# Editing a minibinder against succinyl-CoA:3-ketoacid coenzyme A transferase subunit B

The target is subunit B of succinyl-CoA:3-ketoacid coenzyme A transferase from a Bacillota bacterium.

Target sequence: MDATILGALEVDQTGSIANWAIPFAEGKYLPGMGGAMDLVGGARKVIAILQHCDKQGGSKILRTCSLPLTGRGVVSTIITELAVFRVDSEGLVLEELTEDMTVEELRSVTDAEFRVPPGGPRRYDTGA

Starting binder: SLNFVLSERQVDFLEEFLAFTLPDGLRYRMVVERDPDDPDRFVVRLRIRDADGDEDSLEVRRFRRLVRFFVRILRENN

All structures and binding effects here are computed predictions, and none has been tested by experiment.

## 1. L66V and N77F

Q: In the binder's helix 2, L66 rests against target I49, I79 and T80, while N77 touches target M1 and hydrogen-bonds to the backbone of A3. What do L66V and N77F do?

A: Computed binding goes down sharply, and the binder cannot be placed reliably. Valine may underfill leucine's space, and a phenylalanine side chain cannot replace asparagine's hydrogen bond. The starting design remains the current lead.

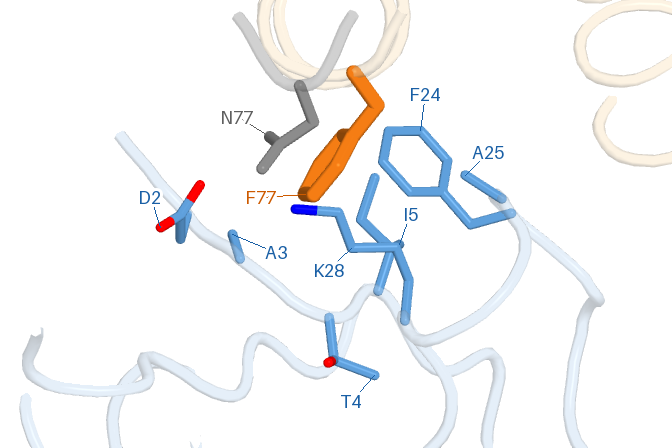
N77F near target D2, A3 and I5, with the variant laid onto the earlier pose (old side chain gray, new one orange, target residues blue). These views use one predicted model apiece and draw its polar contacts as dashes; the description keeps to bonds found in a majority of the models.

## 2. F69R and L74M

Q: Also in helix 2, F69 contacts target I79 and V84, and L74 grazes target I5. How does the binder fare with F69R and L74M?

A: Predicted binding is about the same, so neither edit is kept. R69 lies against target I79 and Y124 and forms a salt bridge with E96, while M74 stays peripheral. The charge pair may offset the lost aromatic packing.

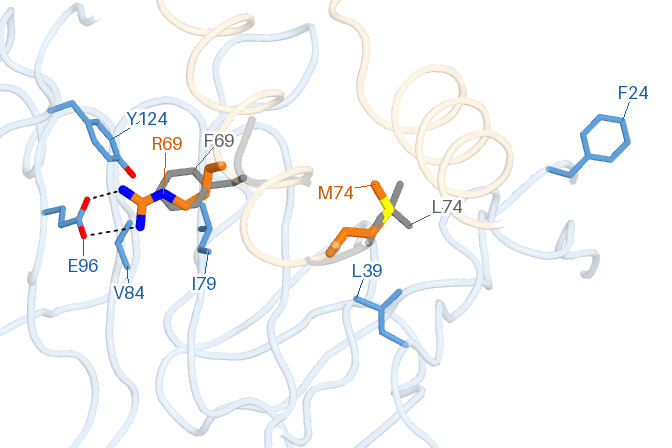
F69R and L74M, with target I79, V84, E96 and Y124.

## 3. R65I and F69R

Q: The binder's R65, in helix 2, leans on target Y124. What if R65I accompanies F69R, which again replaces the ring beside target I79 and V84?

A: Computed binding holds roughly level, and the current lead stays. I65 keeps the contact with target Y124, suggesting that this packing needs no charge. R69 again pairs with target E96 and now hydrogen-bonds to the backbone of T80, without a net benefit.

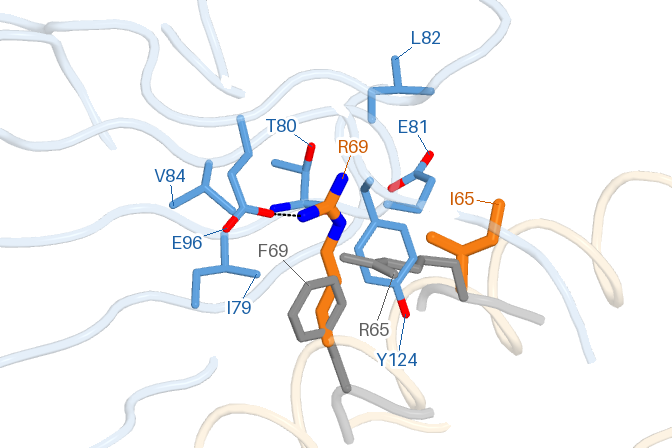
R65I and F69R, with target I79, T80, E96 and Y124.

## 4. D24E and N77G

Q: The binder's loop residue D24 touches target K55, and N77 in helix 2 meets target M1 and the A3 backbone. What follows from D24E and N77G?

A: There is little predicted change, and the edits are set aside. E24 only brushes target K55, and G77 only brushes target M1, L39 and V40. The original contacts therefore seem to contribute little in this design.

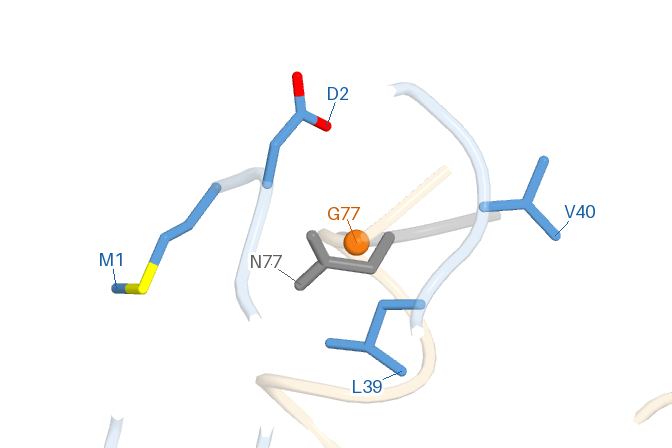
N77G near target M1, L39 and V40, with the old binder laid onto the new pose.

## 5. F17L and E76Q

Q: F17 in the binder's helix 1 sits against target I49, while E76 in helix 2 skims target M1. What is the effect of F17L with E76Q?

A: The variant is predicted to bind more weakly and has no dependable pose. Leucine may cover target I49 less well than the larger ring, although removing the binder's charge at 76 could also matter.

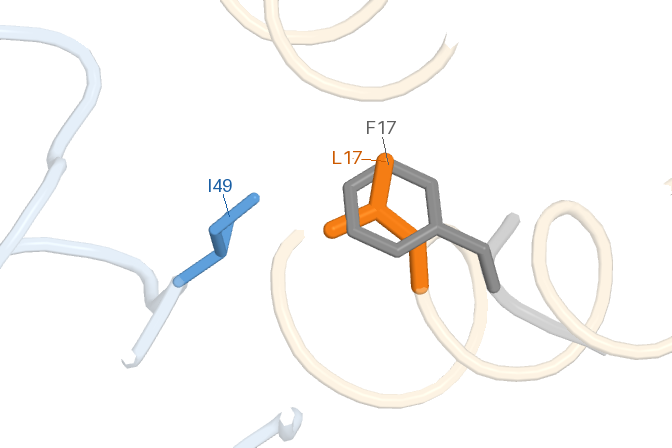
F17L beside target I49.

## 6. F13V and L66F

Q: F13 in helix 1 has no consistent partner, whereas L66 in helix 2 meets target I49, I79 and T80. How does the binder respond to F13V and L66F?

A: This step brings a predicted loss and leaves the binder's placement uncertain. A rigid ring may fit poorly in leucine's space, or valine, which favors helices less, may unsettle helix 1.

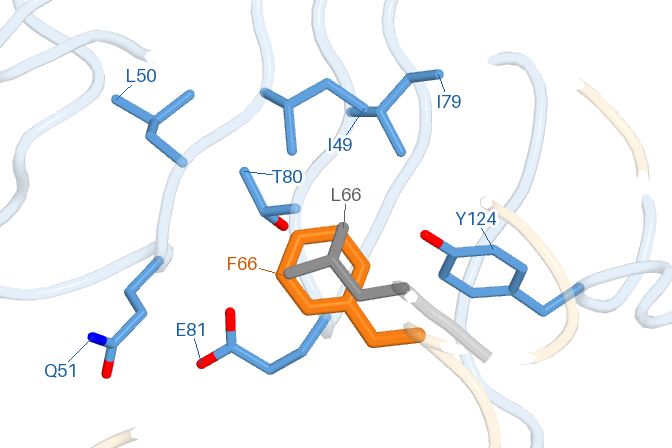
L66F among target I49, I79 and T80.

## 7. L66I and I73R

Q: Along the binder's helix 2, L66 contacts target I49, I79 and T80, and I73 contacts target I5 and I47. What happens with L66I and I73R?

A: The modelled interface deteriorates severely, with no trustworthy pose to inspect. Arginine would put a charge against two hydrophobic side chains, a likely cost. Isoleucine's branching near the backbone may also suit position 66 poorly.

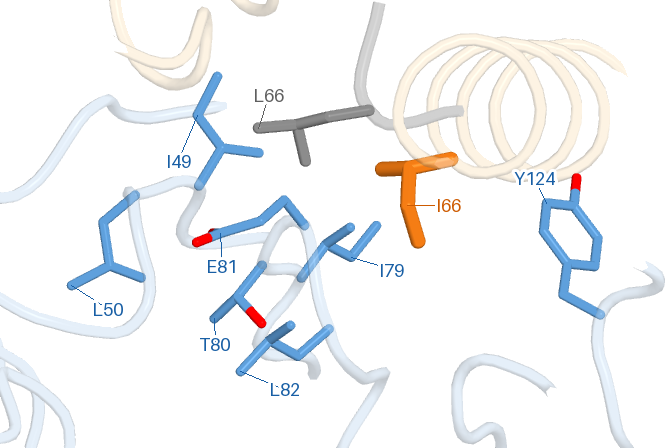
L66I, with target I49, I79, T80 and E81.

## 8. R65K and I73L

Q: In the same helix, R65 touches target Y124, and I73 lies on target I5 and I47. Where do R65K and I73L take the binder?

A: Computed binding goes up greatly, and this variant becomes the current lead. The pose shifts, with K65 keeping target Y124 and adding a salt bridge to E99, while L73 still covers target I5 and I47. The new charge pair and leucine's different shape may both help seat the helix, but their contributions cannot be separated.

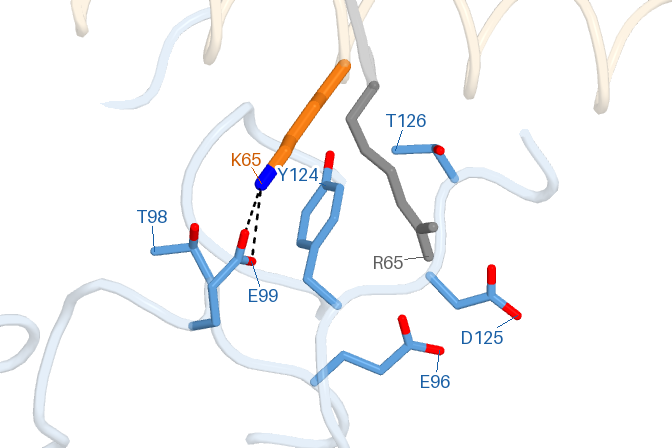
R65K, with target E96, E99 and Y124.

## 9. E16A and T21P

Q: In helix 1 of the current lead, E16 makes no lasting contact and T21 lightly touches target Q51. What do E16A and T21P bring?

A: They bring a large predicted loss, and no reliable binding arrangement emerges. The sparse original contacts do not explain it. Proline lacks a backbone hydrogen-bond donor and may distort the end of the helix.

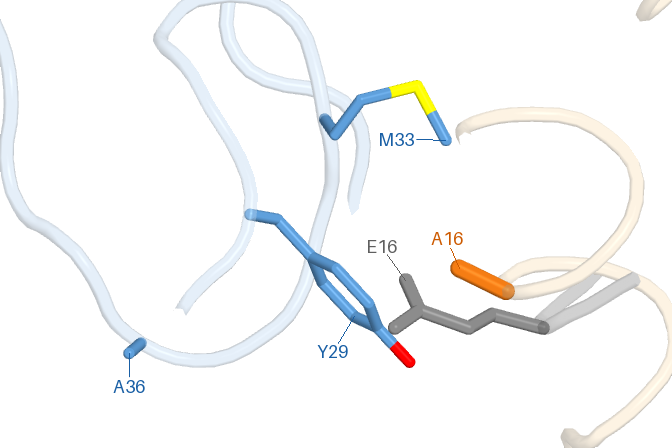
E16A, with target Y29, M33 and A36.

## 10. T21D and F69Q

Q: The binder's T21, in helix 1, grazes target Q51, and F69 in helix 2 now contacts target I79, V84 and Y124. How do T21D and F69Q fare?

A: The design is predicted to bind far more weakly. Q69 keeps target I79 and Y124 but loses V84, D21 remains marginal, and binder F20 leaves target G7. Glutamine may sacrifice ring packing without arginine's compensating salt bridge, though aspartate could share the blame.

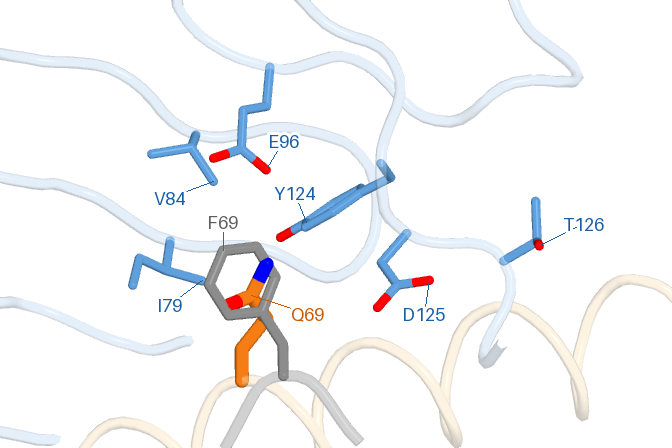
F69Q among target I79, V84 and Y124.

## 11. E16V and K65F

Q: E16 in helix 1 lacks a regular partner, while K65 in helix 2 pairs with target E99 and touches Y124. What if the binder takes E16V and K65F?

A: Computed binding goes down steeply, and the pose is unresolved. Phenylalanine cannot form lysine's salt bridge, which may account for part of the drop. Valine may also weaken helix 1.

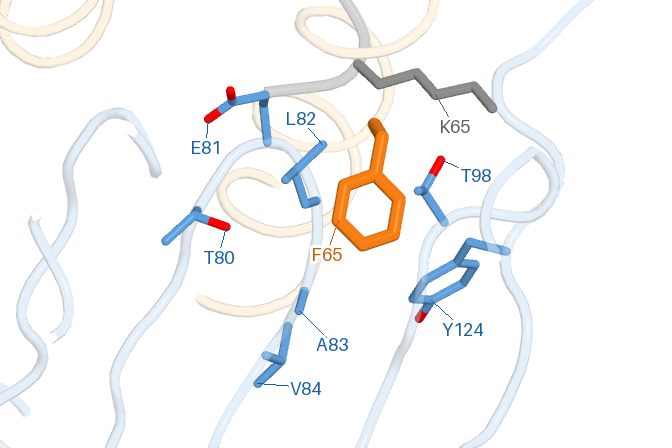
K65F, with target L82, T98 and Y124.

## 12. P23G and L58D

Q: The binder's loop residue P23 rests on target Q51, and L58 in helix 2 rests on target D100. What comes of P23G and L58D?

A: The modelled interface deteriorates greatly. The binder shifts, G23 hardly reaches target Q51, and D58 sits near the similarly negative target D100. Repulsion and a looser loop plausibly outweigh a new contact between binder N77 and target L39.

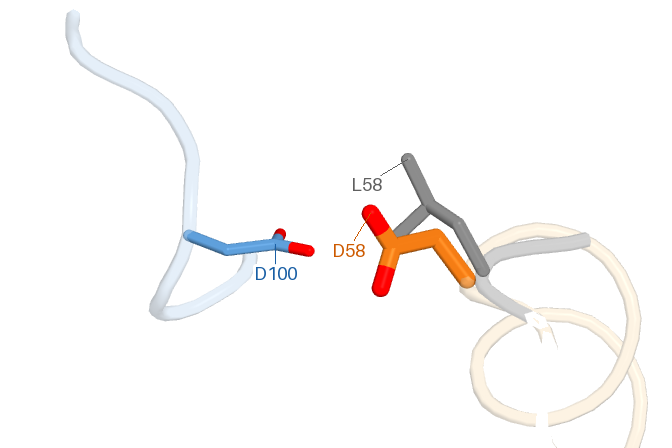
L58D beside target D100.

## 13. F63Y and K65R

Q: In helix 2, F63 skims target Q51, while K65 engages target E99 and Y124. What do F63Y and K65R do to the binder?

A: The predicted loss is large. In a shifted pose, R65 keeps target Y124 but pairs with E96 instead of E99. Binder Y63 finds no stable contact, and binder P23 leaves target Q51. Since the binder retains L73, this hints that lysine mattered in step 8, although F63Y clouds the comparison.

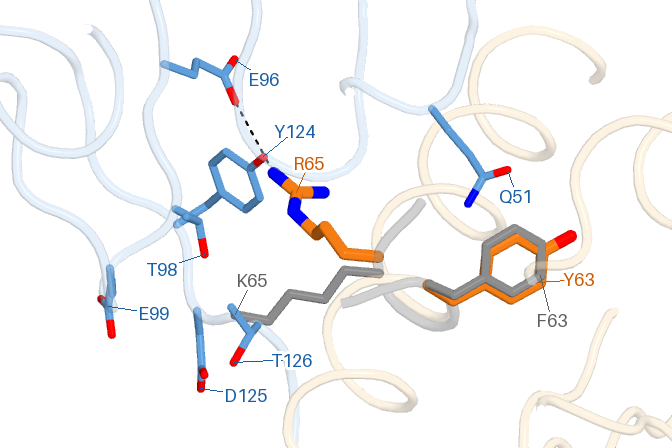
F63Y and K65R, with target Q51, E96, E99 and Y124.

## 14. E16I and L66A

Q: The binder's E16, in helix 1, has no steady partner, and L66 in helix 2 now touches target I49, I79, T80 and E81. What follows from E16I and L66A?

A: Computed binding goes down. A66 touches only target E81 and Y124, and I16 grazes target I49. As the pose shifts, binder R62 loses target E81 and L82, while binder F13 and F20 reach target I5 and I49, respectively. These helix 1 contacts may partly make up for the missing leucine.

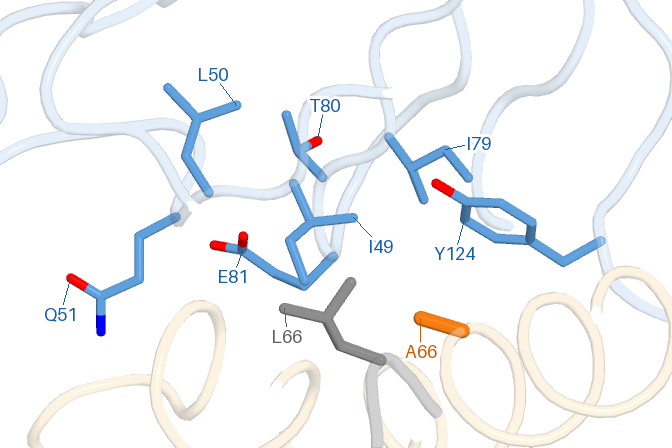
L66A, with target I49, I79, E81 and Y124.

## 15. F20Q and L66R

Q: F20 in the binder's helix 1 lies over target G7, and L66 in helix 2 meets target I49, I79, T80 and E81. How do F20Q and L66R play out?

A: The variant is predicted to bind much more weakly, with no convincing placement. Both edits put polar groups where nonpolar side chains sat, and burying them is probably costly.

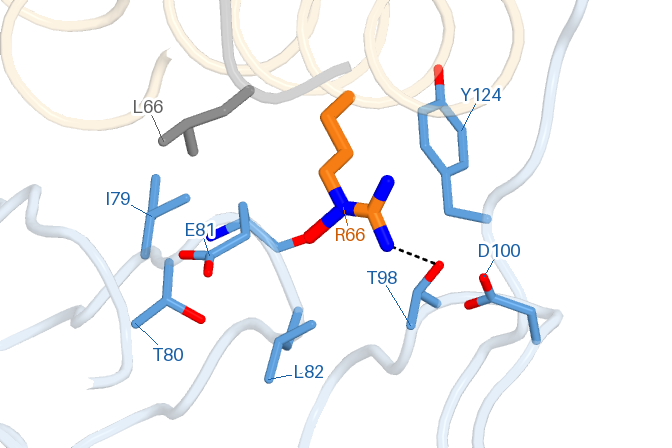
L66R, with target I79, T80 and E81.

## 16. F69Y and F70L

Q: In the binder's helix 2, F69 contacts target I79, V84 and Y124, and F70 contacts target I5 and I49. What results from F69Y and F70L?

A: The modelled interface improves, and both edits join K65 and L73 in the current lead. Y69 keeps the ring's contacts, hydrogen-bonds to target E96 and reaches D125 and T126. L70 retains only target I49, and binder R68 gains target T126. Tyrosine probably helps by combining packing with a polar bond, though F70L may contribute too.

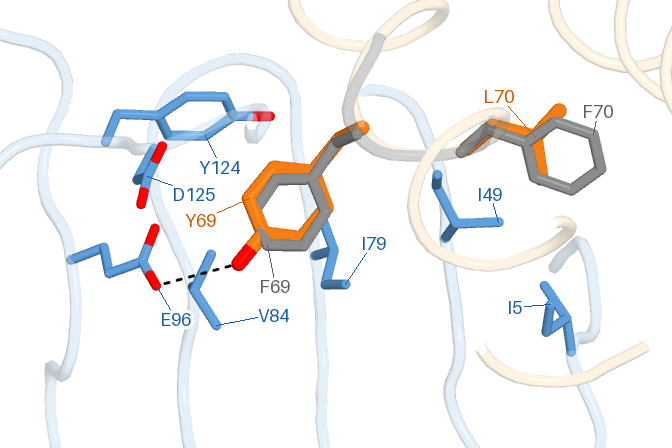
F69Y and F70L, with target I49, I79, V84, E96 and Y124.

## 17. F20L and L66Y

Q: The binder's F20, in helix 1, now spans target G7, A8, L9 and M33, while L66 in helix 2 still meets target I49, I79, T80 and E81. What about F20L with L66Y?

A: A large predicted loss follows. L20 merely brushes target G7. Y66 hydrogen-bonds to the backbone of target L50 but loses I49. The new bond seemingly cannot repay the packing lost from both helices.

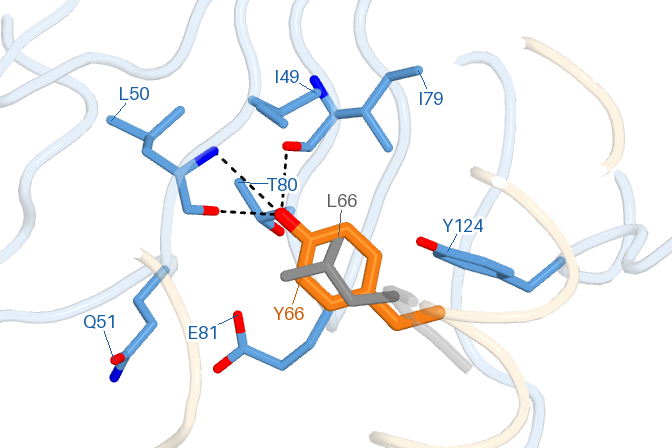
L66Y among target I49, L50, I79 and E81.

## 18. A19L and L66E

Q: A19 in helix 1 makes no persistent contact, and L66 in helix 2 sits among target I49, I79, T80 and E81. How does the binder do with A19L and L66E?

A: Computed binding goes down a long way. L19 finds no regular partner. E66 hydrogen-bonds to the target backbone at L50 and E81, but loses I79 and approaches E81's negative charge. Binder Y69 also loses its bond to target E96. Charge burial and repulsion likely outweigh the added bonds.

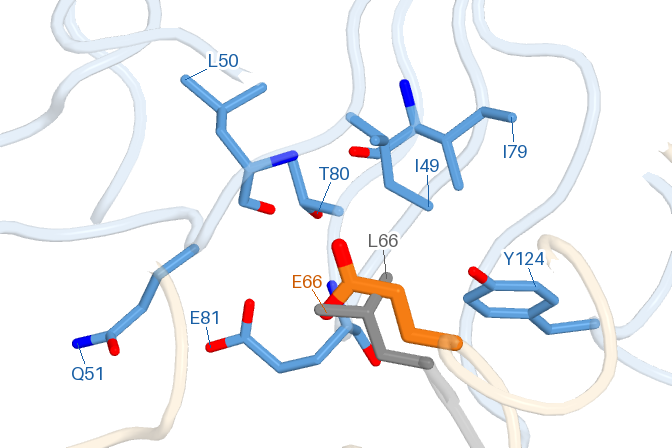
L66E, with target I49, L50, T80 and E81.

## What this target wants from a binder

The best design comes from step 16. It carries R65K, F69Y, F70L and I73L and is predicted to bind far more tightly than the start, with a confidently modelled interface.

Final binder: SLNFVLSERQVDFLEEFLAFTLPDGLRYRMVVERDPDDPDRFVVRLRIRDADGDEDSLEVRRFRKLVRYLVRLLRENN

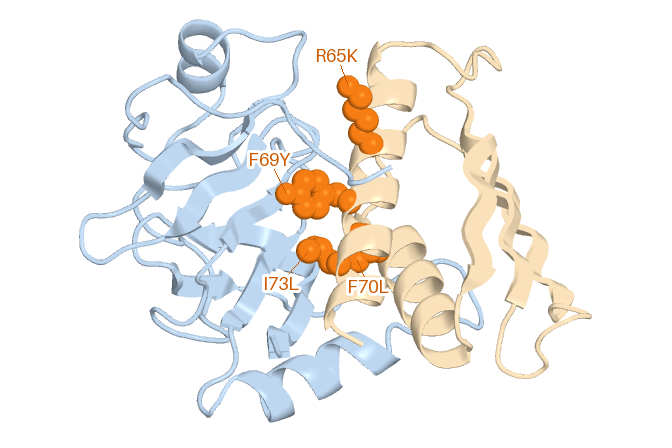
The final complex, with the target pale blue, the binder pale orange and side chains that differ from the start as orange spheres.

The predictions favor a hydrophobic center: binder F17, L66 and L70 around target I49, L73 on target I5 and I47, and the F20 ring across target G7, A8, L9 and M33. Leucine looks best suited to position 66, where every replacement accompanies a predicted loss. All edits come in pairs, however, so preferences at single positions remain inferences.

Around that center, the models favor matched polar partners: binder K65 with target E99, R62 with target D100, and D24 with target K55, though position 24 tolerates glutamate in the starting design. At binder position 69 they favor tyrosine, which covers target I79, V84 and Y124 while bonding to E96.

The predictions argue against charges at binder positions 66 and 73, an acid facing target D100, smaller replacements for the binder's rings at 17 and 20, and proline at 21 or glycine at 23. They favor adding polar bonds where the existing hydrophobic packing is preserved.